# Designing a minibinder around a hydrolase's surface histidine

A histidine sits at the heart of this binding site, on a helix that also presents an aspartate, a tyrosine and an arginine. The target is a HAD-IB family hydrolase from Pseudoalteromonas, and the binder is a three-helix protein of 64 residues. All structures and binding outcomes here are computational estimates, and none has been measured.

Target sequence: MLSHIFDIDGTLTKSGHDLWFLTMQELCEPIAFKALVTEWEKKNKTYEHSYQLLVGTLKLLRDISNPEEQIFNTAKRLTLGLIDEQLVPAQAILTLRQSIRLCDLVVLNTANYSEAAKGFTAALLERDLISLSEYKKLVILATNTNWADYSAECFNMGDVKIHTYYRYLQREGYPVKVPDKAFVDDPLFNDASLANDALEVVVVDNAKNKDYVRKTGFERVFWY

Starting binder: MRRIKRRMRRRMRRRRRNFRLIAESFRYNPGYAEEYLEFFKAAYPPYISDEDLEEFLRALREAL

Computed backbone of the complex, before any changes:
């Protein structure tokens, strides 16, 4: 069983265009959301601090109707805009499609909400960047939320990312084995478990990861 | 295969150094630590020695 895993934000989109941030910025009350982000930016980069940002943002989403639908629609519309501005690199999508042709399993593994990840893939389909058959083959592993009480059932970041992958393999009757290849942009934090476990790791080179990725010995790629 | 095993050993040493950070994420996801140990045992055996795996699992349990 051959498997490839892709992160979405910063991997299939260019750095600086975080779909989670753009989506929440549009849906959440702007003063309160800015305050949450400003406080998060002051703190060391840890799972706990990112979890606090998620929880705070979920509280703000209590004020909107039909959050599942609004997140999906907003993420899709924003992704269509990113595609139109060439901020979803063509080489990234060609690589994704090559993996779909080669592999038994291709997974998008993201810390974003499942609804936003679905919006992202729907936008790829609408712009004919992937075919309907390729769209149907993509597996999404994402942050899951209980929308009855606005709590995170699973915050899919850091070491949780590889855990959700192994749970998926077990649930679907695949042998539990390491991924053959992972495409990531944050191999020492957000994508650390994917980068640690996959047999091959490709890091999307961007300004955010230049210096520390150079010291890790990972293969690097720059997508135009 | 020898190159893959060397790469996997290096990655395991890195994970051992970061166990405190790993334990932090599992605190917010109860039950994941024990499940992760089972998955790790299933996923890794073809690529490392039994002794290295046991040492890693012991270190991980001590960190959690």

That histidine, target H163, meets binder Y32, E35, Y36 and F39 from helix 2. Binder helix 1 runs from target N196, D197 and L199, past D159, to target Y47 and Y51. Each variant is made from the incumbent, the best design so far, and compared with it. Mutations always refer to the binder.

## 1. R15->K, L21->R, F39->L, Y44->F

Together, R15->K and L21->R in helix 1 and F39->L and Y44->F in helix 2 are predicted to be helpful, and all are carried forward. Binder R15 forms salt bridges with target D159 and D197. After mutation, K15 keeps D197, while position 21, previously without a steady partner, reaches D159. Giving each aspartate its own positive charge may be an advantage.

Binder L39 gives up target H163 but retains Y166, R167, Q170 and V176, and binder F26 now lies against the histidine. F44 stays against target V178 and D197 without tyrosine's hydrogen bond. No mutation can be credited individually.

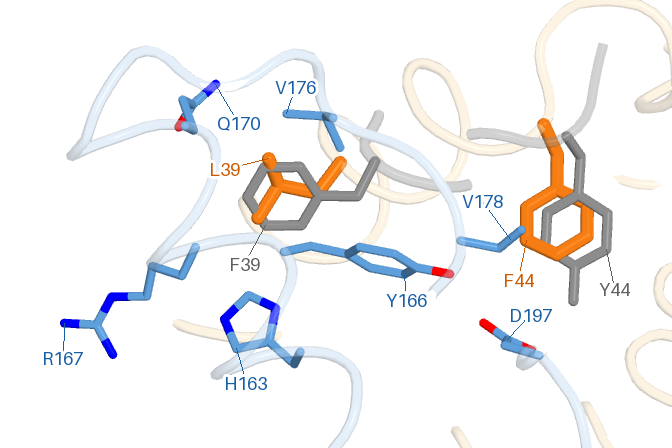
F39->L and Y44->F near target H163, Y166, V178 and D197, with old side chains gray, new ones orange and target residues blue. Throughout, dashed lines are the polar contacts of just the one model drawn; the text goes by what most predictions agree on, which may be fewer bonds.

## 2. R11->V, E38->T, A43->Q, F44->K

With R11->V in helix 1 and E38->T, A43->Q and F44->K in helix 2, predicted binding is much weaker. The variant cannot be placed reliably, so only the incumbent's contacts offer clues. Binder R11 hydrogen-bonds to the backbone of target A198 and L199, which a valine side chain cannot do. A43 rests against target Y166 and K177, and F44 against V178, where polar replacements may fit poorly. E38 has no steady partner. The incumbent stays.

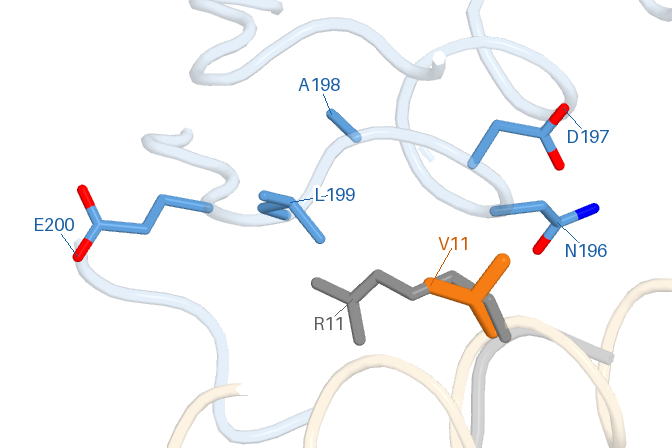
R11->V beside target N196, D197, A198 and L199.

## 3. S25->Q, N29->F

The pairing of S25->Q in helix 1 with N29->F in the following loop is computed to be favorable, making this the new incumbent. Like serine, Q25 touches target Y47, but its longer reach adds hydrogen bonds to the side chain and backbone of target D159. F29 trades asparagine's hydrogen bond to target Y47 for packing against Y51 and the stretch from A152 to F155, a surface that plausibly suits a broad, nonpolar ring. Together these gains seem to outweigh binder Y28's lost contact with target E48.

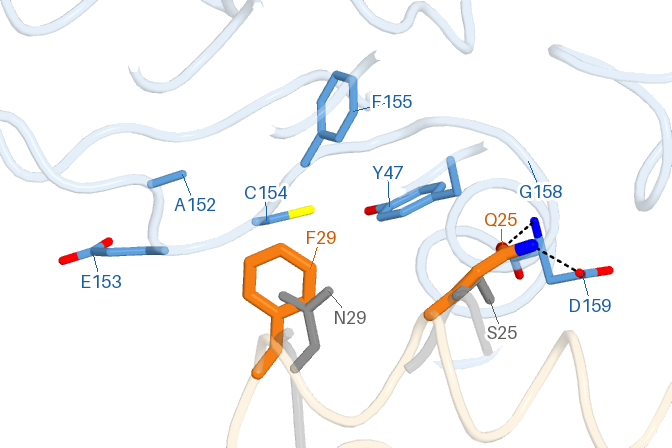
N29->F and S25->Q with target Y47, A152 to F155, and D159.

## 4. F40->I, E62->A

Predicted binding is stronger with F40->I in helix 2 and E62->A in helix 3, and both are kept. Neither position contacts the target steadily, before or after. Elsewhere, binder R11 gains packing against target D197, and R14 a hydrogen bond to the backbone of target N196. The helices may settle differently, but local contacts do not explain the result.

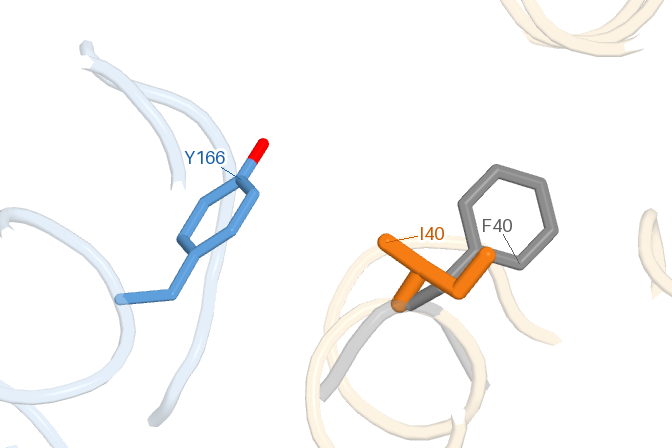
F40->I with target Y166.

## 5. R21->H, Q25->Y, L39->W, F44->Y

Combining R21->H, Q25->Y, L39->W and F44->Y is predicted to be very harmful, so the incumbent stands. No dependable bound arrangement emerges. Histidine, mostly neutral, is a poor substitute in R21's salt bridge with target D159, and tyrosine is unlikely to reproduce Q25's hydrogen bonds there. Tryptophan may crowd the space by target Y166 and V176. Tyrosine at 44 is less suspect, since the starting design accommodates it.

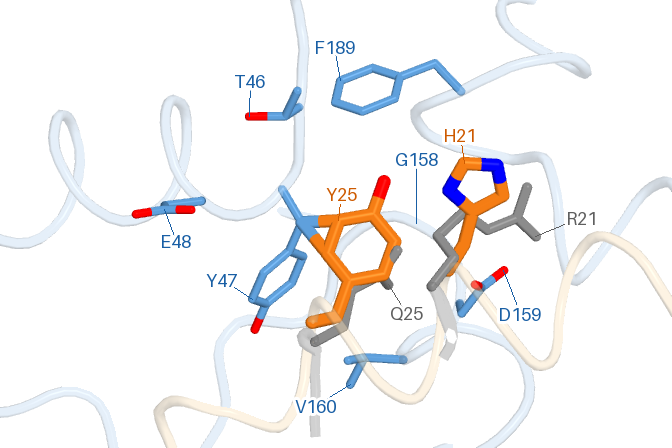
Q25->Y and R21->H near target Y47, D159 and V160.

## 6. R11->I, R27->Y, E35->Q, Y36->Q

The variant with R11->I and R27->Y in helix 1 and E35->Q and Y36->Q in helix 2 is computed to be strongly unfavorable and is dropped. Its position on the target is uncertain. It removes the charges behind the salt bridges from binder R27 to target E48 and from binder E35 to target R167. Isoleucine also lacks R11's side-chain donors for the target backbone around A198. These losses probably matter more than that of Y36, which only grazes target H163.

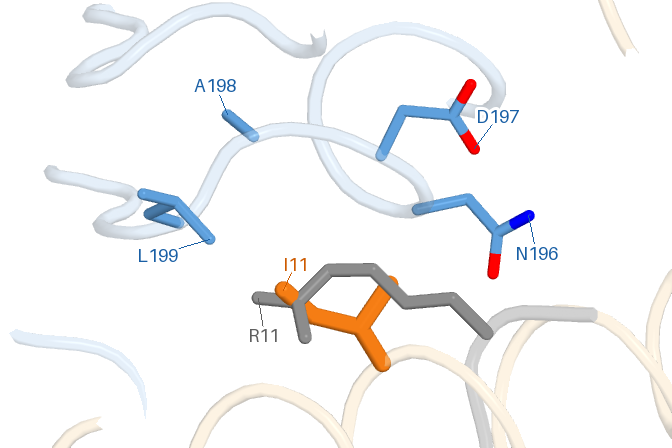
R11->I alongside target N196 to L199.

## 7. L37->M

On its own, L37->M in helix 2 is predicted to be helpful and joins the incumbent. Neither side chain has a steady target contact, so the benefit appears indirect. New packing arises between binder M8 and target L199, binder I40 and target Y166, and binder Y47 and target V178, while R11 loses contacts with target D197 and L199. Flexible methionine may let the helices seat more comfortably.

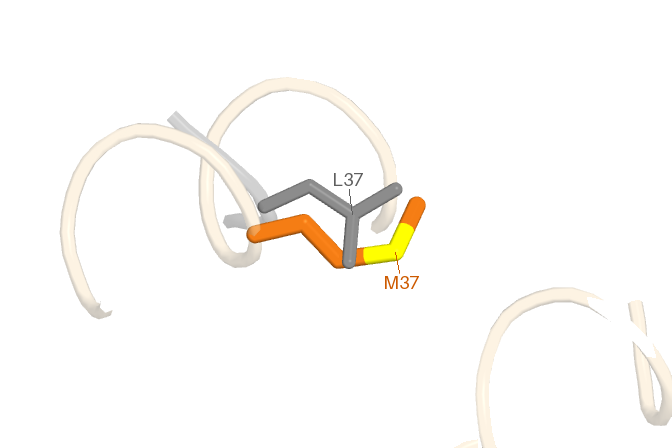
L37->M, with no target residue close enough to be drawn.

## 8. I4->L, R21->W, Q25->K, A42->M

Predicted binding becomes far weaker with I4->L, R21->W and Q25->K in helix 1 and A42->M in helix 2, and none is retained. Without a trustworthy model of the complex, the likeliest explanation lies at target D159: tryptophan cannot replace R21's salt bridge, and lysine, though positive, lacks Q25's ability both to donate and to accept hydrogen bonds. Changes at I4, which skims target L199, or A42, which lies on target V176, could also contribute.

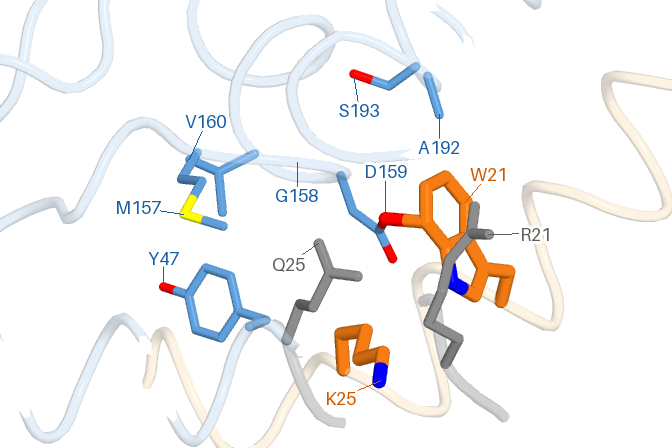
Q25->K and R21->W around target Y47, G158 and D159.

## 9. Q25->R, L39->V, I40->Q, F44->L

As a set, Q25->R, L39->V, I40->Q and F44->L are computed to be highly unfavorable, leaving the incumbent in place. The variant finds no convincing fit. Arginine complements the charge of target D159 but may be too long to copy glutamine's geometry. In helix 2, smaller side chains at 39 and 44 may leave gaps by target V176 and V178, while Q40 puts a polar amide where isoleucine meets target Y166.

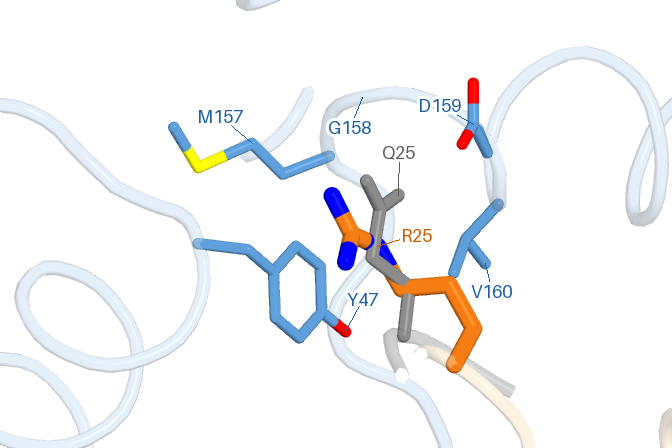
Q25->R next to target Y47 and M157 to V160.

## 10. L39->M, A42->Y

The helix 2 mutations L39->M and A42->Y are predicted to be very harmful and are discarded. M39 keeps leucine's contacts with target Y166, R167 and Q170 but loses V176. Y42 touches V176 as alanine does, yet binder A43 loses it, and binder M8 comes away from target V178 and L199. The bulky tyrosine may prop the binder off the surface, although its effect cannot be separated from methionine's.

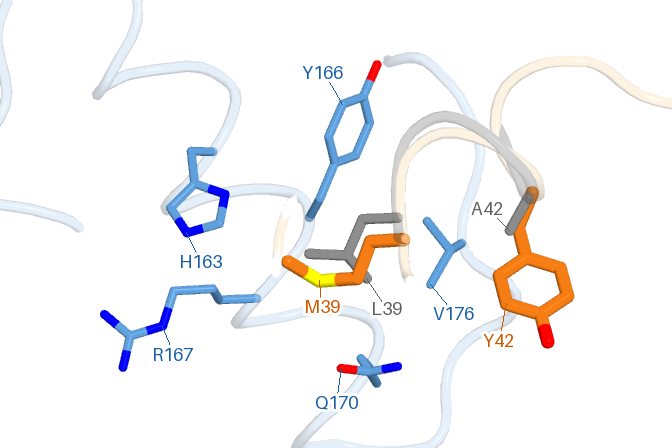
L39->M and A42->Y facing target Y166, R167, Q170 and V176.

## 11. Y28->K

With only Y28->K, near the end of helix 1, predicted binding is much weaker, so tyrosine stays. In the incumbent its ring nestles against target Y47 and Y51, whereas the variant has no reliable placement. This single mutation isolates the position's importance. Lysine presumably cannot supply the flat surface those rings offer to pack against, even with acidic target E48 nearby.

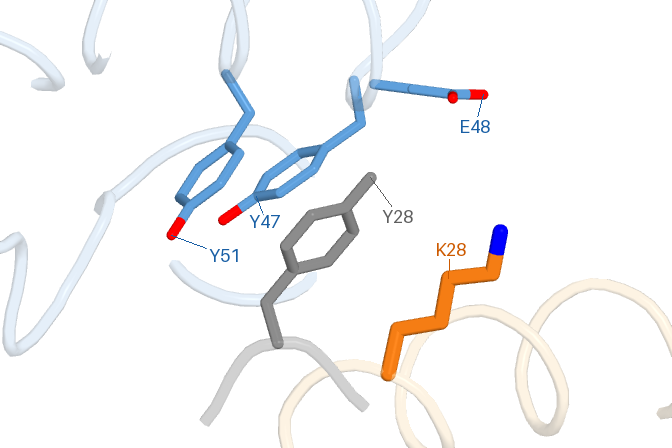
Y28->K, laid onto the incumbent's pose, with target Y47, E48 and Y51.

## 12. K15->H, F29->V, A43->Q, F44->K

Introducing K15->H, F29->V, A43->Q and F44->K is computed to be strongly unfavorable, and the incumbent is unchanged. The new contacts cannot be resolved. Histidine probably weakens K15's salt bridge with target D197, and valine seems too small to span target Y51 and A152 to F155 as F29 does. A43->Q and F44->K recur from variant 2, casting suspicion on polar groups near target Y166 and V178 without isolating either.

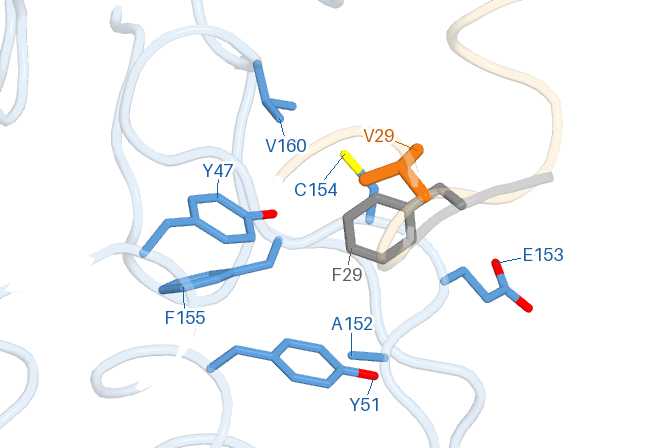
F29->V beside target Y47, Y51 and A152 to F155.

## 13. Y32->K, K41->R

Predicted binding is far weaker after Y32->K and K41->R in helix 2, so this variant is set aside. K32 preserves tyrosine's contact with target H163 and its hydrogen bond to the E153 backbone. However, packing and hydrogen bonding with target R167 give way to a close approach of positive charges, making repulsion a plausible cause. Position 41 has no steady target contact in either form.

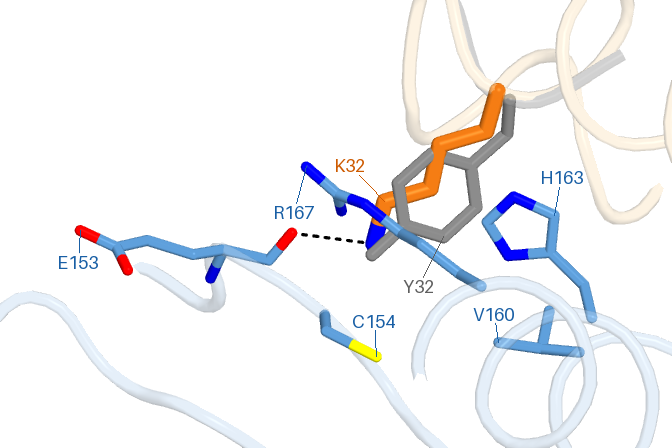
Y32->K among target E153, H163 and R167.

## 14. R11->K, Y36->I

R11->K together with Y36->I is predicted to be severely harmful, and neither is kept. The variant's binding geometry is uncertain. In the incumbent, R11 lies along target N196 and hydrogen-bonds to the A198 backbone, while Y36 rests on target H163. Lysine keeps the charge but not arginine's flat array of donors, which this stretch may need. Losing the ring at 36 could equally be responsible.

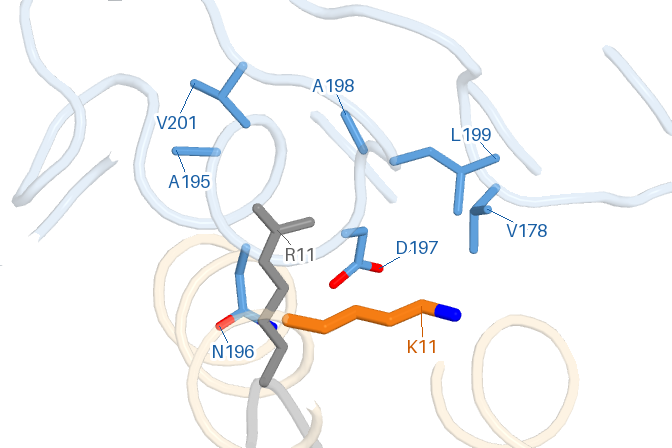
R11->K, laid onto the incumbent's pose, near target A195 to L199.

## 15. R7->M, Y32->L, K41->R, P45->A

The combination of R7->M in helix 1 with Y32->L, K41->R and P45->A in helix 2 is computed to be favorable and becomes the incumbent. M7 exchanges arginine's hydrogen bond to the target L199 backbone for packing against that nonpolar residue. L32 keeps target H163 but gives up E153 and R167. Positions 41 and 45 make no steady target contact, though alanine generally suits a helix better than proline.

Variant 13 also carries K41->R, and tyrosine's hydrogen bonds are dispensable here. Both observations point to lysine's charge at 32 as the earlier problem.

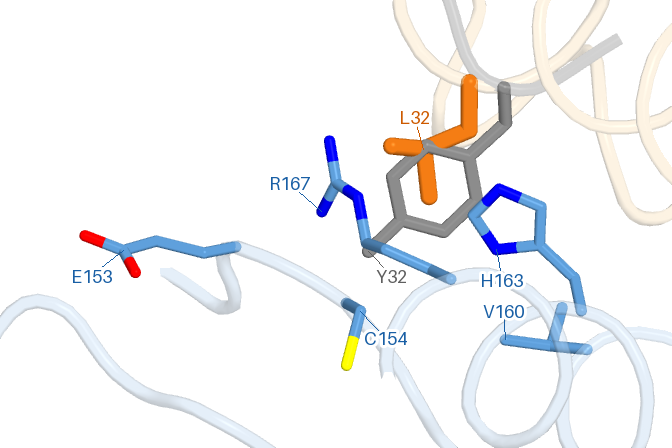
Y32->L with target E153, V160, H163 and R167.

## The resulting design

Variant 15 is the best overall, with predicted binding far stronger than the starting design's and a confidently modelled interface. It accumulates the mutations of variants 1, 3, 4, 7 and 15.

Final binder: MRRIKRMMRRRMRRKRRNFRRIAEQFRYFPGLAEEYMELIRAAFAPYISDEDLEEFLRALRAAL

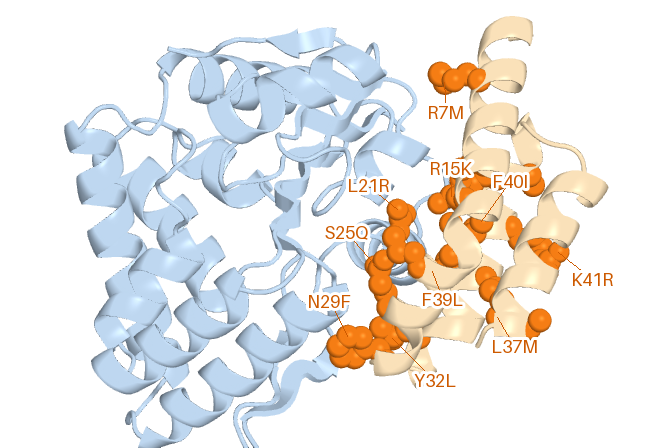
The whole final complex, with the target pale blue, the binder pale orange and side chains that differ from the start as orange spheres.

## What this target wants

Along binder helix 1, the predictions favor well-matched polar groups: arginine at 11 for the target backbone at N196 and A198, lysine at 15 for D197, and arginine at 21 with glutamine at 25 for D159. They favor aromatic rings at binder 28 and 29, covering target Y47, Y51 and A152 to F155.

Around target H163, the preferred design places F26, L32 and Y36, while binder E35 pairs with target R167. Nonpolar binder residues M7, M8, L39, I40 and F44, with small alanines at 42 and 43, cover target Y166, V176, V178 and L199.

The predictions argue against lysine at binder 28, positive charge at 32, replacing R11 and disturbing the partners of target D159. More tentatively, they discourage bulk at binder 42 and polar side chains at 43 and 44. Most of these preferences are inferred from grouped mutations, and L37->M shows that positions away from the interface can also strengthen predicted binding.